# Design review: a minibinder against Cryptococcus eIF5A

The binder covered a largely acidic surface of eukaryotic translation initiation factor 5A from Cryptococcus amylolentus, where strands and their flanking loops surround a small hydrophobic patch. All structures and binding effects described here were predicted by computer, and none was measured.

Target sequence: MDEIQEQDFESAQSTADGTLLMQCSALQQGDYVAIQGRPCKIIEVSTSQPDENGETEVHLVAIDIFTGKTLEATSLSNETMESPIVTRQDYQILDTDSDDGYLILRDSKGGDRQDIRIPAGDLGQQIIEKEGKDLIVTVLGAMGEEQVMSYREGKV

Starting binder, 90 residues: NEKIEIKSDNYSLEVKNGLVEVRFKKKKEMKKYMPIIIKKIAKELGLDEKELEEMLEKYSDKEFIKEVKKKVREKRKKKKLYLRFVFDED

Predicted starting complex, target first:
């Protein structure tokens, strides 16, 4: 029987956007959920009393992991929601003085990348002010977006 | 892998995997020790030694670092080359 060339080799629970499909009832505080297309970390889960049909609503309060904005969603407990796959990677900063506003980073295995922006706001300002120190940044990735979320002094 | 290493208590030069890392123990002593290693830095960066020496005399430490990094960024278009200045103490 011929295999169709268009078959998806990803797991049944994964989406093309780097998310896993989960029942809403399986989500709890500390889990990740996509709300309005944003990767969020759940901070509060509230469940309604069952209705006449035994159906329960779940209310989620979550924080966008990149912007810090609070987002909310309500869903039935048996409905499916997307849970973003969140990556964390530490890098040594090689250069913070780029005219283009990008960092040059090296991971512990010697891999380089130049596609991560200097973070906005106070974090970026602190990194720039500490030019000439050994700095490690933590890059968070989810749903096609990657950003520096923290730094510390040290060598990878 | 690691190519070249010059080490002293007060300064060092390490060249590894396209990274030229220049380290000074004290930030205020960069101009004191840079002349000792500037020829080797220029060679590793593919820059003119005399021009680099003139820049060191002309610019403040901060301006010198910025301008040399600009030249390295232009070279980066053709090969993997990075320059890093590190100061252990202020």
């Amino acid at each position: 029987m011929d295999e169709i060339q268009e078959q998806d080799f990803e797991s049944a629970q994964s989406t093309a956007d780097g998310t896993l499909l989960m029942q809403c009832s399986a989500l709890q505080q500390g889990d990740y959920v996509a709300i309005q297309g944003r990767p969020c970390k759940i901070i509060e889960v509230s469940t309604s009393q069952p209705d006449e049909n035994g159906e329960t609503e779940v209310h989620l309060v979550a924080i966008d992991i990149f912007t810090g904005k609070t987002l909310e969603a309500t869903s039935l407990s048996n409905e499916t929601m997307e849970s973003p796959i969140v990556t964390r990677q530490d890098y040594q900063i090689l250069d913070t003085d780029s005219d283009d506003g990008y960092l040059i980073l090296r991971d512990s295995k010697g891999g380089d990348r130049q596609d991560i922006r200097i973070p906005a706001g106070d974090l970026g300002q602190q990194i720039i002010e500490k030019e000439g120190k050994d700095l490690i940044v933590t890059v968070l990735g989810a749903m096609g977006e990657e950003q520096v979320m923290s730094y510390r002094e040290g060598k990878v | 892998n690691e190519k070249i290493e010059i080490k002293s208590d007060n300064y060092s030069l390490e060249v590894k995997n396209g990274l030229v890392e220049v380290r000074f123990k004290k930030k205020k002593e960069m101009k004191k020790y840079m002349p000792i290693i500037i020829k080797k830095i220029a060679k590793e960066l593919g820059l003119d030694e005399k021009e680099l020496e003139e820049m060191l005399e002309k610019y403040s430490d901060k301006e010198f670092i910025k301008e040399v990094k600009k030249k390295v960024r232009e070279k980066r278009k053709k090969k993997k080359l990075y320059l890093r200045f590190v100061f252990d103490e202020d």

At the start, the binder's fourth strand laid Y82 and R84 across target L94, while K69 and R73 on its third helix paired with target D95. Binder N17 met target R106, and binder R23 paired with target D134. Each mutant was made from the best design so far and compared with it.

## 1. K16→R

With K16→R, the binder was expected to bind less tightly. K16, on the second strand, had only grazed target R106, and the mutant gave no reliable pose. A bulkier cation may fit poorly beside that arginine, though such a faint contact explains little. K16 stayed.

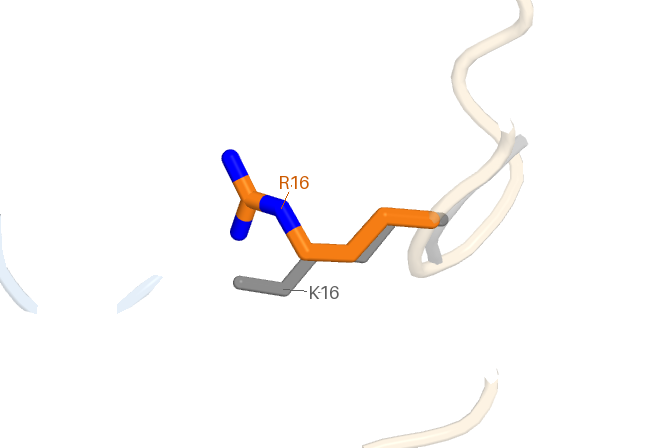
Binder K16→R, with the old side chain gray and the new one orange; target residues, blue in the close-ups, are too distant to appear here. Throughout, dashed lines are the polar contacts of just the one model drawn; a bond that most other predictions lack is treated as absent in the text.

## 2. K3→E

The K3→E mutant was predicted to bind the target better, and it became the best design so far. This loop position made no lasting contact with the target as either lysine or glutamate, so the contacts did not explain the gain.

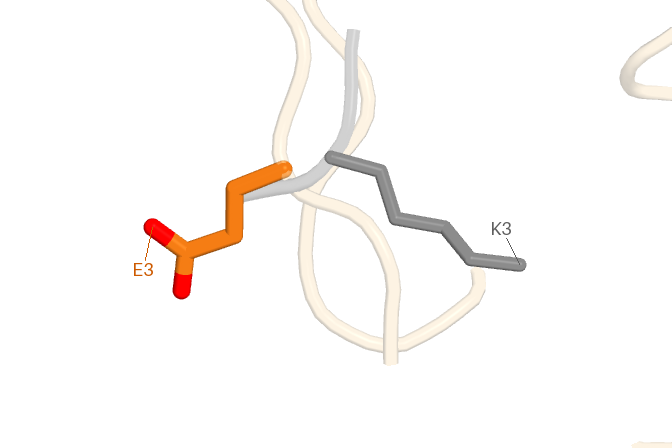
Binder K3→E, with no target residue near enough to draw.

## 3. R73→Q

R73→Q lowered the predicted affinity and was dropped. In the parent model, this third-helix arginine lightly brushed target D95, T96 and D97; the mutant could not be placed with confidence. Neutral glutamine presumably gave up an attraction to the aspartates, which can act even without close contact.

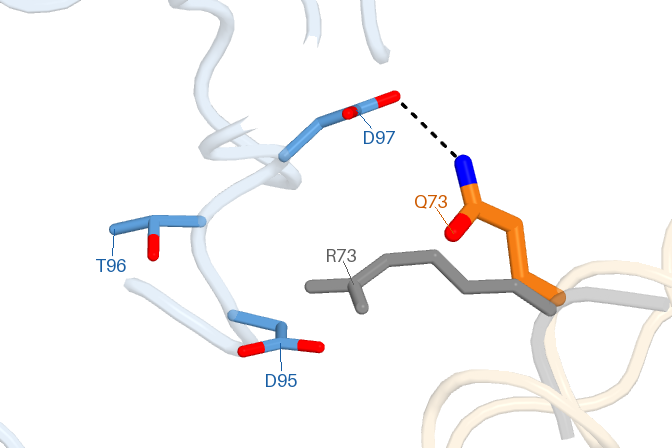
Binder R73→Q beside target D95, T96 and D97.

## 4. K80→N/Y82→Q/R84→K

Carrying K80→N/Y82→Q/R84→K, the binder was predicted to bind far worse than the best design so far. K80, in a loop, had formed a salt bridge with target D112 while lying near the like-charged R106. On the fourth strand, Y82 had rested against target L94, I104 and D112. R84 had touched target L94, paired with D134 and hydrogen-bonded to the backbone of I93 and K133.

No dependable pose remained. Losing an aromatic ring over the hydrophobic patch was one plausible cause, but this mutant could not separate the three mutations. The set was discarded.

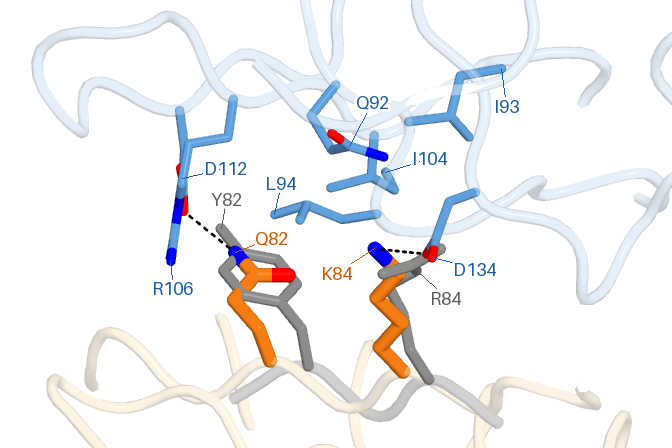
Binder R84→K and Y82→Q with target Q92, I93, L94, I104, R106, D112 and D134.

## 5. F85→E

With F85→E, the binder was expected to bind much less tightly. F85, on the fourth strand, had only skimmed target G132, and the mutant's placement was uncertain. So light a contact did not account for the loss; the phenylalanine may instead have supported the binder's own fold. It was retained.

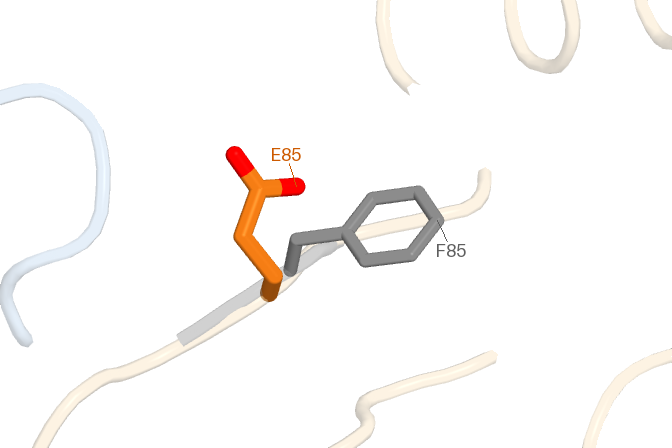
Binder F85→E, with the mutant laid onto the earlier design's pose and no target residue close enough to show.

## 6. N17→K

The N17→K mutant was modelled as binding far worse and was set aside. From its loop, N17 had leaned on target R106, hydrogen-bonded to it through the binder backbone, and made a hydrogen bond to the backbone of target G110. The mutant had no trustworthy pose. Lysine likely lacked asparagine's short hydrogen-bonding geometry, and it would also bring positive charge toward R106.

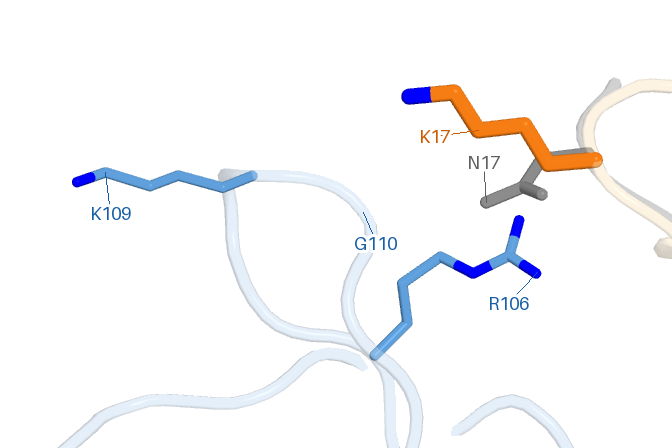
Binder N17→K near target R106, K109 and G110.

## 7. K75→I

K75→I raised the predicted affinity and was carried forward. Neither residue at this third-helix position held a contact with the target. Elsewhere, binder D88 came near the like-charged target D134, and binder F87 lost its backbone hydrogen bond to target K133. Neither shift explained an improvement, so the effect may have arisen within the binder.

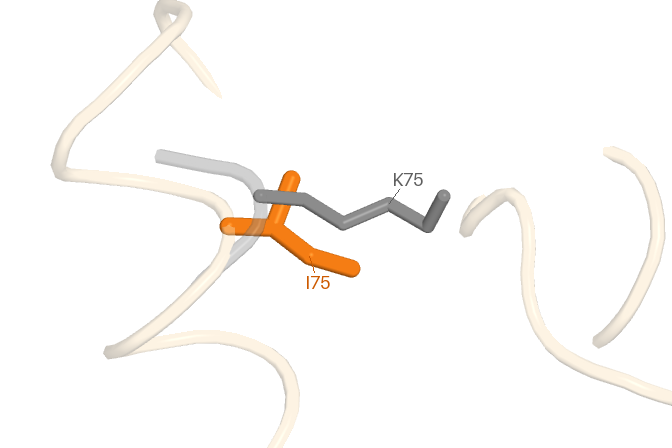
Binder K75→I, with no target residue within drawing range.

## 8. R23→N

Carrying R23→N, the binder was predicted to bind far more weakly. R23, on the third strand, had formed a salt bridge with target D134 despite the nearby positive charge of K155. No convincing pose was found with asparagine, which probably lacked both the reach and the charge to hold D134. R23 was kept.

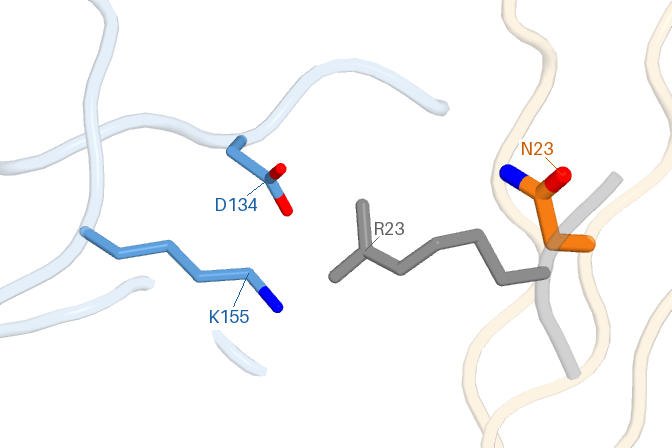
Binder R23→N facing target D134 and K155.

## 9. R76→K

With R76→K, binding was expected to be much weaker, and the mutation was rejected. From the third helix, R76 had paired with target D95 and lain against I104; the lysine mutant settled into no clear pose. Because the charge was unchanged, arginine's extra reach and flat guanidinium group may have been what let it serve both neighbors.

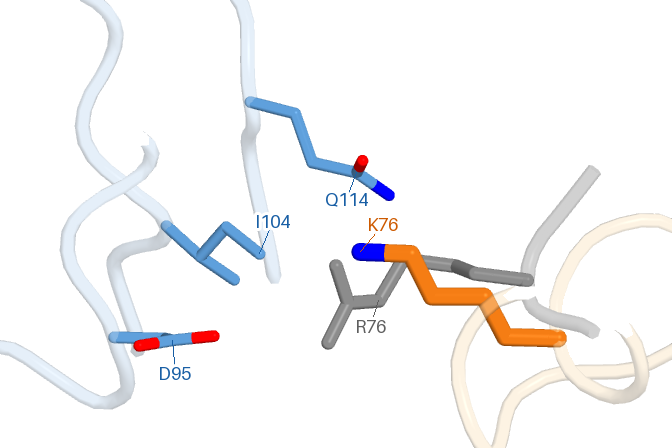
Binder R76→K with target D95, I104 and Q114.

## 10. R73→K/K80→R/Y82→S

The R73→K/K80→R/Y82→S mutant was computed to bind far worse. Binder R73 had engaged target D97 through packing, a salt bridge and a hydrogen bond to its backbone. K80 had paired with target D112 near R106, while Y82 had covered target L94, I104 and D112 and hydrogen-bonded to Q114.

The mutant could not be positioned reliably and was dropped. As in mutant 4, the tyrosine ring had been removed, which made it a reasonable suspect. Both mutants also changed K80, however, so the cause was not isolated.

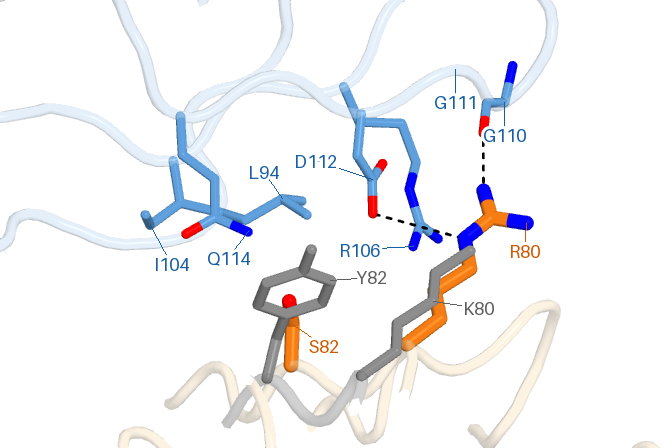
Binder K80→R and Y82→S with target L94, I104, R106, G110, G111, D112 and Q114.

## 11. R84→K

R84→K on its own increased the predicted affinity, giving a new best design so far. Lysine preserved this strand position's contacts: the hydrogen bond to the backbone of target I93, the packing against L94 and the salt bridge with D134. Binder E21 gained a salt bridge with target K155, F87 regained its backbone hydrogen bond to K133, and D88 no longer sat near D134.

The slimmer cation may have let the neighboring residues settle more favorably. The result also suggested that mutant 4 had suffered from its changes at positions 80 and 82.

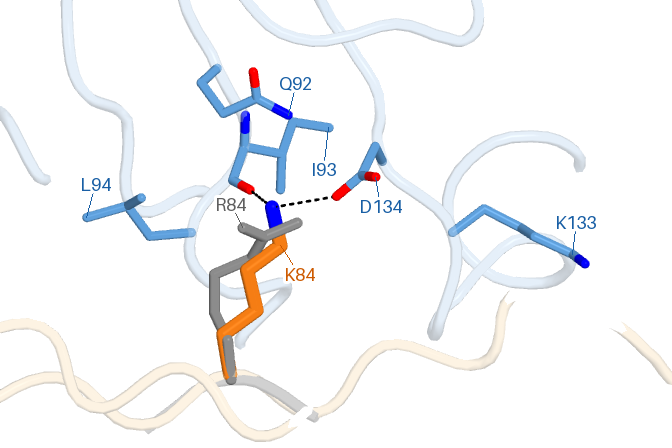
Binder R84→K among target Q92, I93, L94, K133 and D134.

## 12. D90→E

Carrying D90→E, the binder was predicted to bind about as well as the best design so far, and the mutation was not adopted. The terminal aspartate had formed a salt bridge with target K133, whereas glutamate made no persistent contact. Binder F87 also lost its backbone hydrogen bond to K133. These peripheral contacts therefore seemed to contribute little.

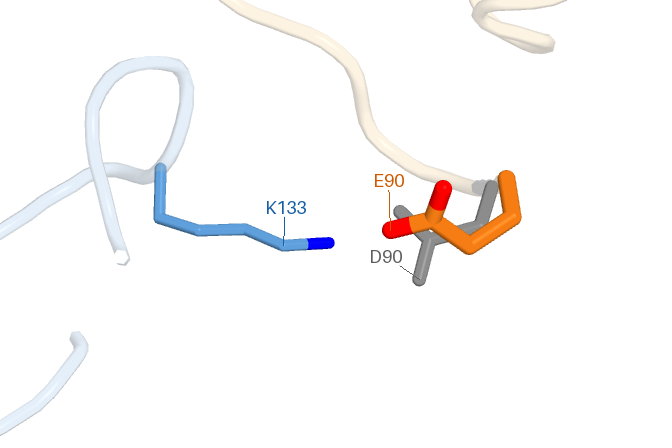
Binder D90→E next to target K133.

## 13. R23→L

With R23→L, the binder was expected to bind far less tightly, so arginine stayed. Leucine could not reproduce the salt bridge with target D134, and the pose became uncertain. Both a polar and a hydrophobic replacement had now fared badly, suggesting that pairing with D134 outweighed any repulsion from target K155.

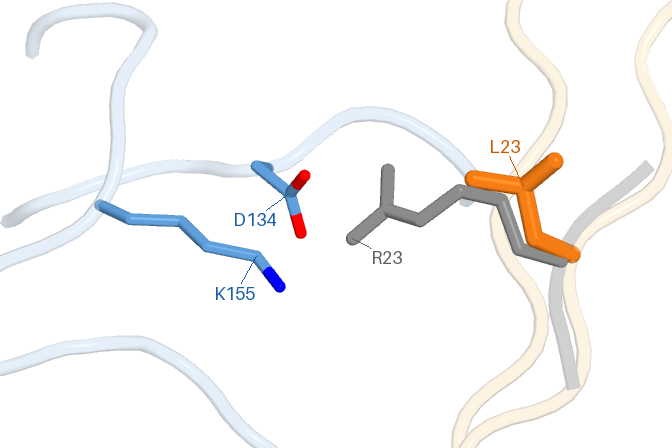
Binder R23→L beside target D134 and K155.

## 14. E14→Q/R73→K/K79→R

The E14→Q/R73→K/K79→R mutant was predicted to bind better, and all three mutations were kept. Position 14, on the second strand, and position 79, in a loop, had no stable target contact before or after. R73 had paired with target D95 and D97 and rested on D97; K73 paired with D97 and D100 instead. Binder K80 also ceased to lie near target R106.

Lysine, unlike the earlier glutamine, preserved a cation facing these aspartates. That was consistent with the gain, although no single mutation could be credited.

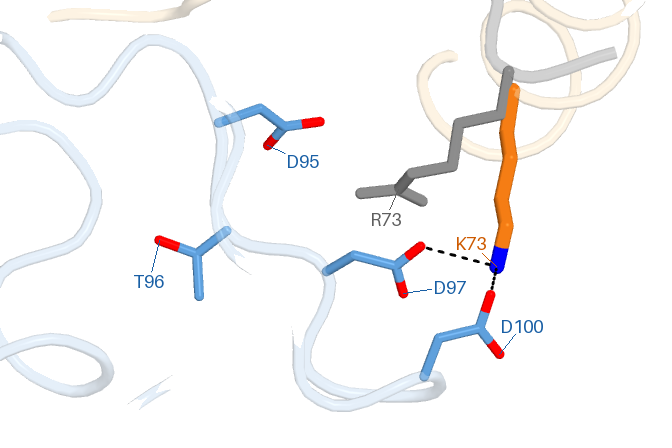
Binder R73→K with target D95, T96, D97 and D100.

## 15. L19→F

L19→F sharply reduced the predicted affinity and was discarded. L19, on the third strand, had nestled against target L94, and no credible pose emerged with phenylalanine. The larger, rigid ring may have crowded a patch already shared with binder Y82 and K84.

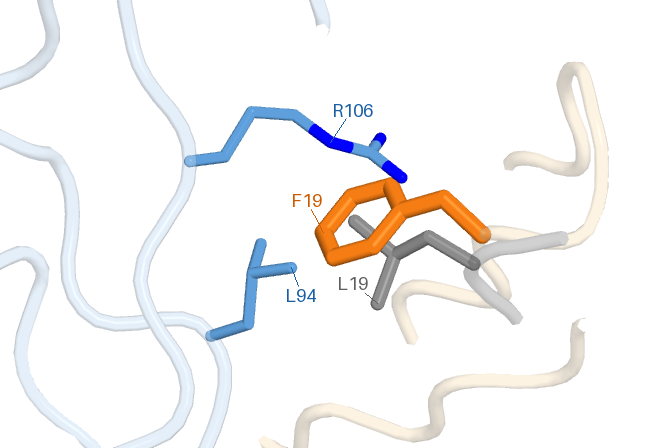
Binder L19→F near target L94 and R106.

## 16. Q14→E/I37→L/D61→E

Carrying Q14→E/I37→L/D61→E, the binder was predicted to bind far worse, and the set was rejected. These positions, on the second strand, first helix and third helix respectively, made no sustained target contact in either form. Elsewhere, binder K16 lost its backbone hydrogen bond to target R106, and Y82 lost its hydrogen bond to D112. Binder K73 gained packing against D97, while K80 again approached R106.

An indirect shift of the interface might have contributed, as might the added negative charge against an acidic target. The contacts did not identify the responsible mutation.

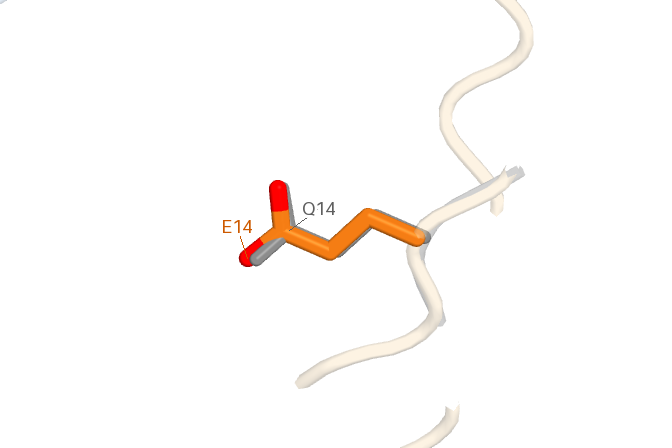
Binder Q14→E, with no target residue close enough to appear.

## 17. E44→N

With E44→N, the binder was expected to bind about as tightly as before, and E44 was retained. This first-helix position had no regular target contact with either side chain. Binder K80 came near the like-charged target R106, at no evident cost.

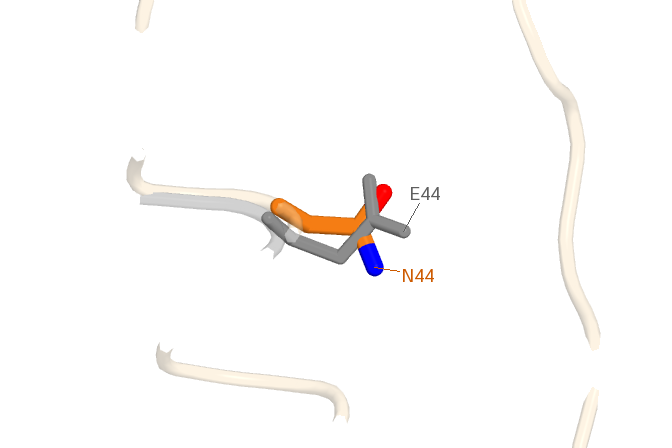
Binder E44→N, with no target residue nearby to draw.

## The final design and what the target favors

The best design overall was mutant 14, which carried K3→E/E14→Q/R73→K/K75→I/K79→R/R84→K. It was predicted to bind far better than the starting design, with a confidently modelled interface.

Final binder: NEEIEIKSDNYSLQVKNGLVEVRFKKKKEMKKYMPIIIKKIAKELGLDEKELEEMLEKYSDKEFIKEVKKKVKEIRKKRKLYLKFVFDED

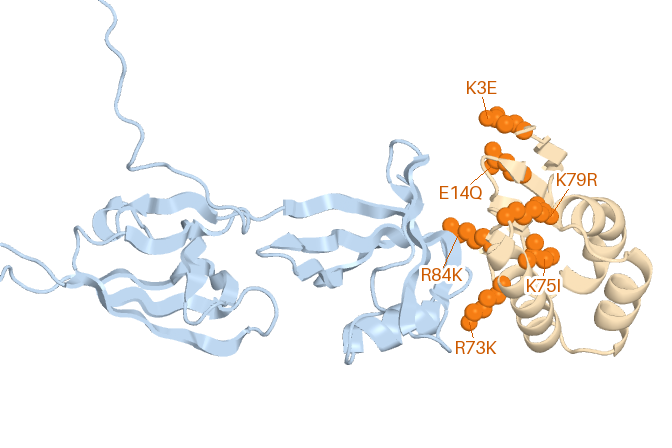
The whole final complex, with the target pale blue, the binder pale orange and the side chains that differ from the start as orange spheres.

The predictions favored close hydrophobic packing surrounded by well-placed cations. Binder L19 and Y82 covered target L94, with Y82 also meeting I104 and hydrogen-bonding to D112. Leucine was preferred to phenylalanine at 19, and the ring at 82 looked worth keeping, though it was never replaced alone.

Around that patch, binder R23 and K84 held target D134. Binder K69, K73 and R76 faced the acidic group of target D95, D97, D100 and E131, although K69 went untested. The choice of cation mattered: the predictions preferred arginine at 76 and lysine at 84, while 73 accommodated either. Beside target R106, they favored asparagine at binder position 17 and lysine over arginine at 16. Gains at positions 3 and 75 showed that residues outside the interface could also matter.

The predictions argued against removing the positive charge at 23 or 73, placing one at 17, adding bulk at 19, or replacing F85 with an acid.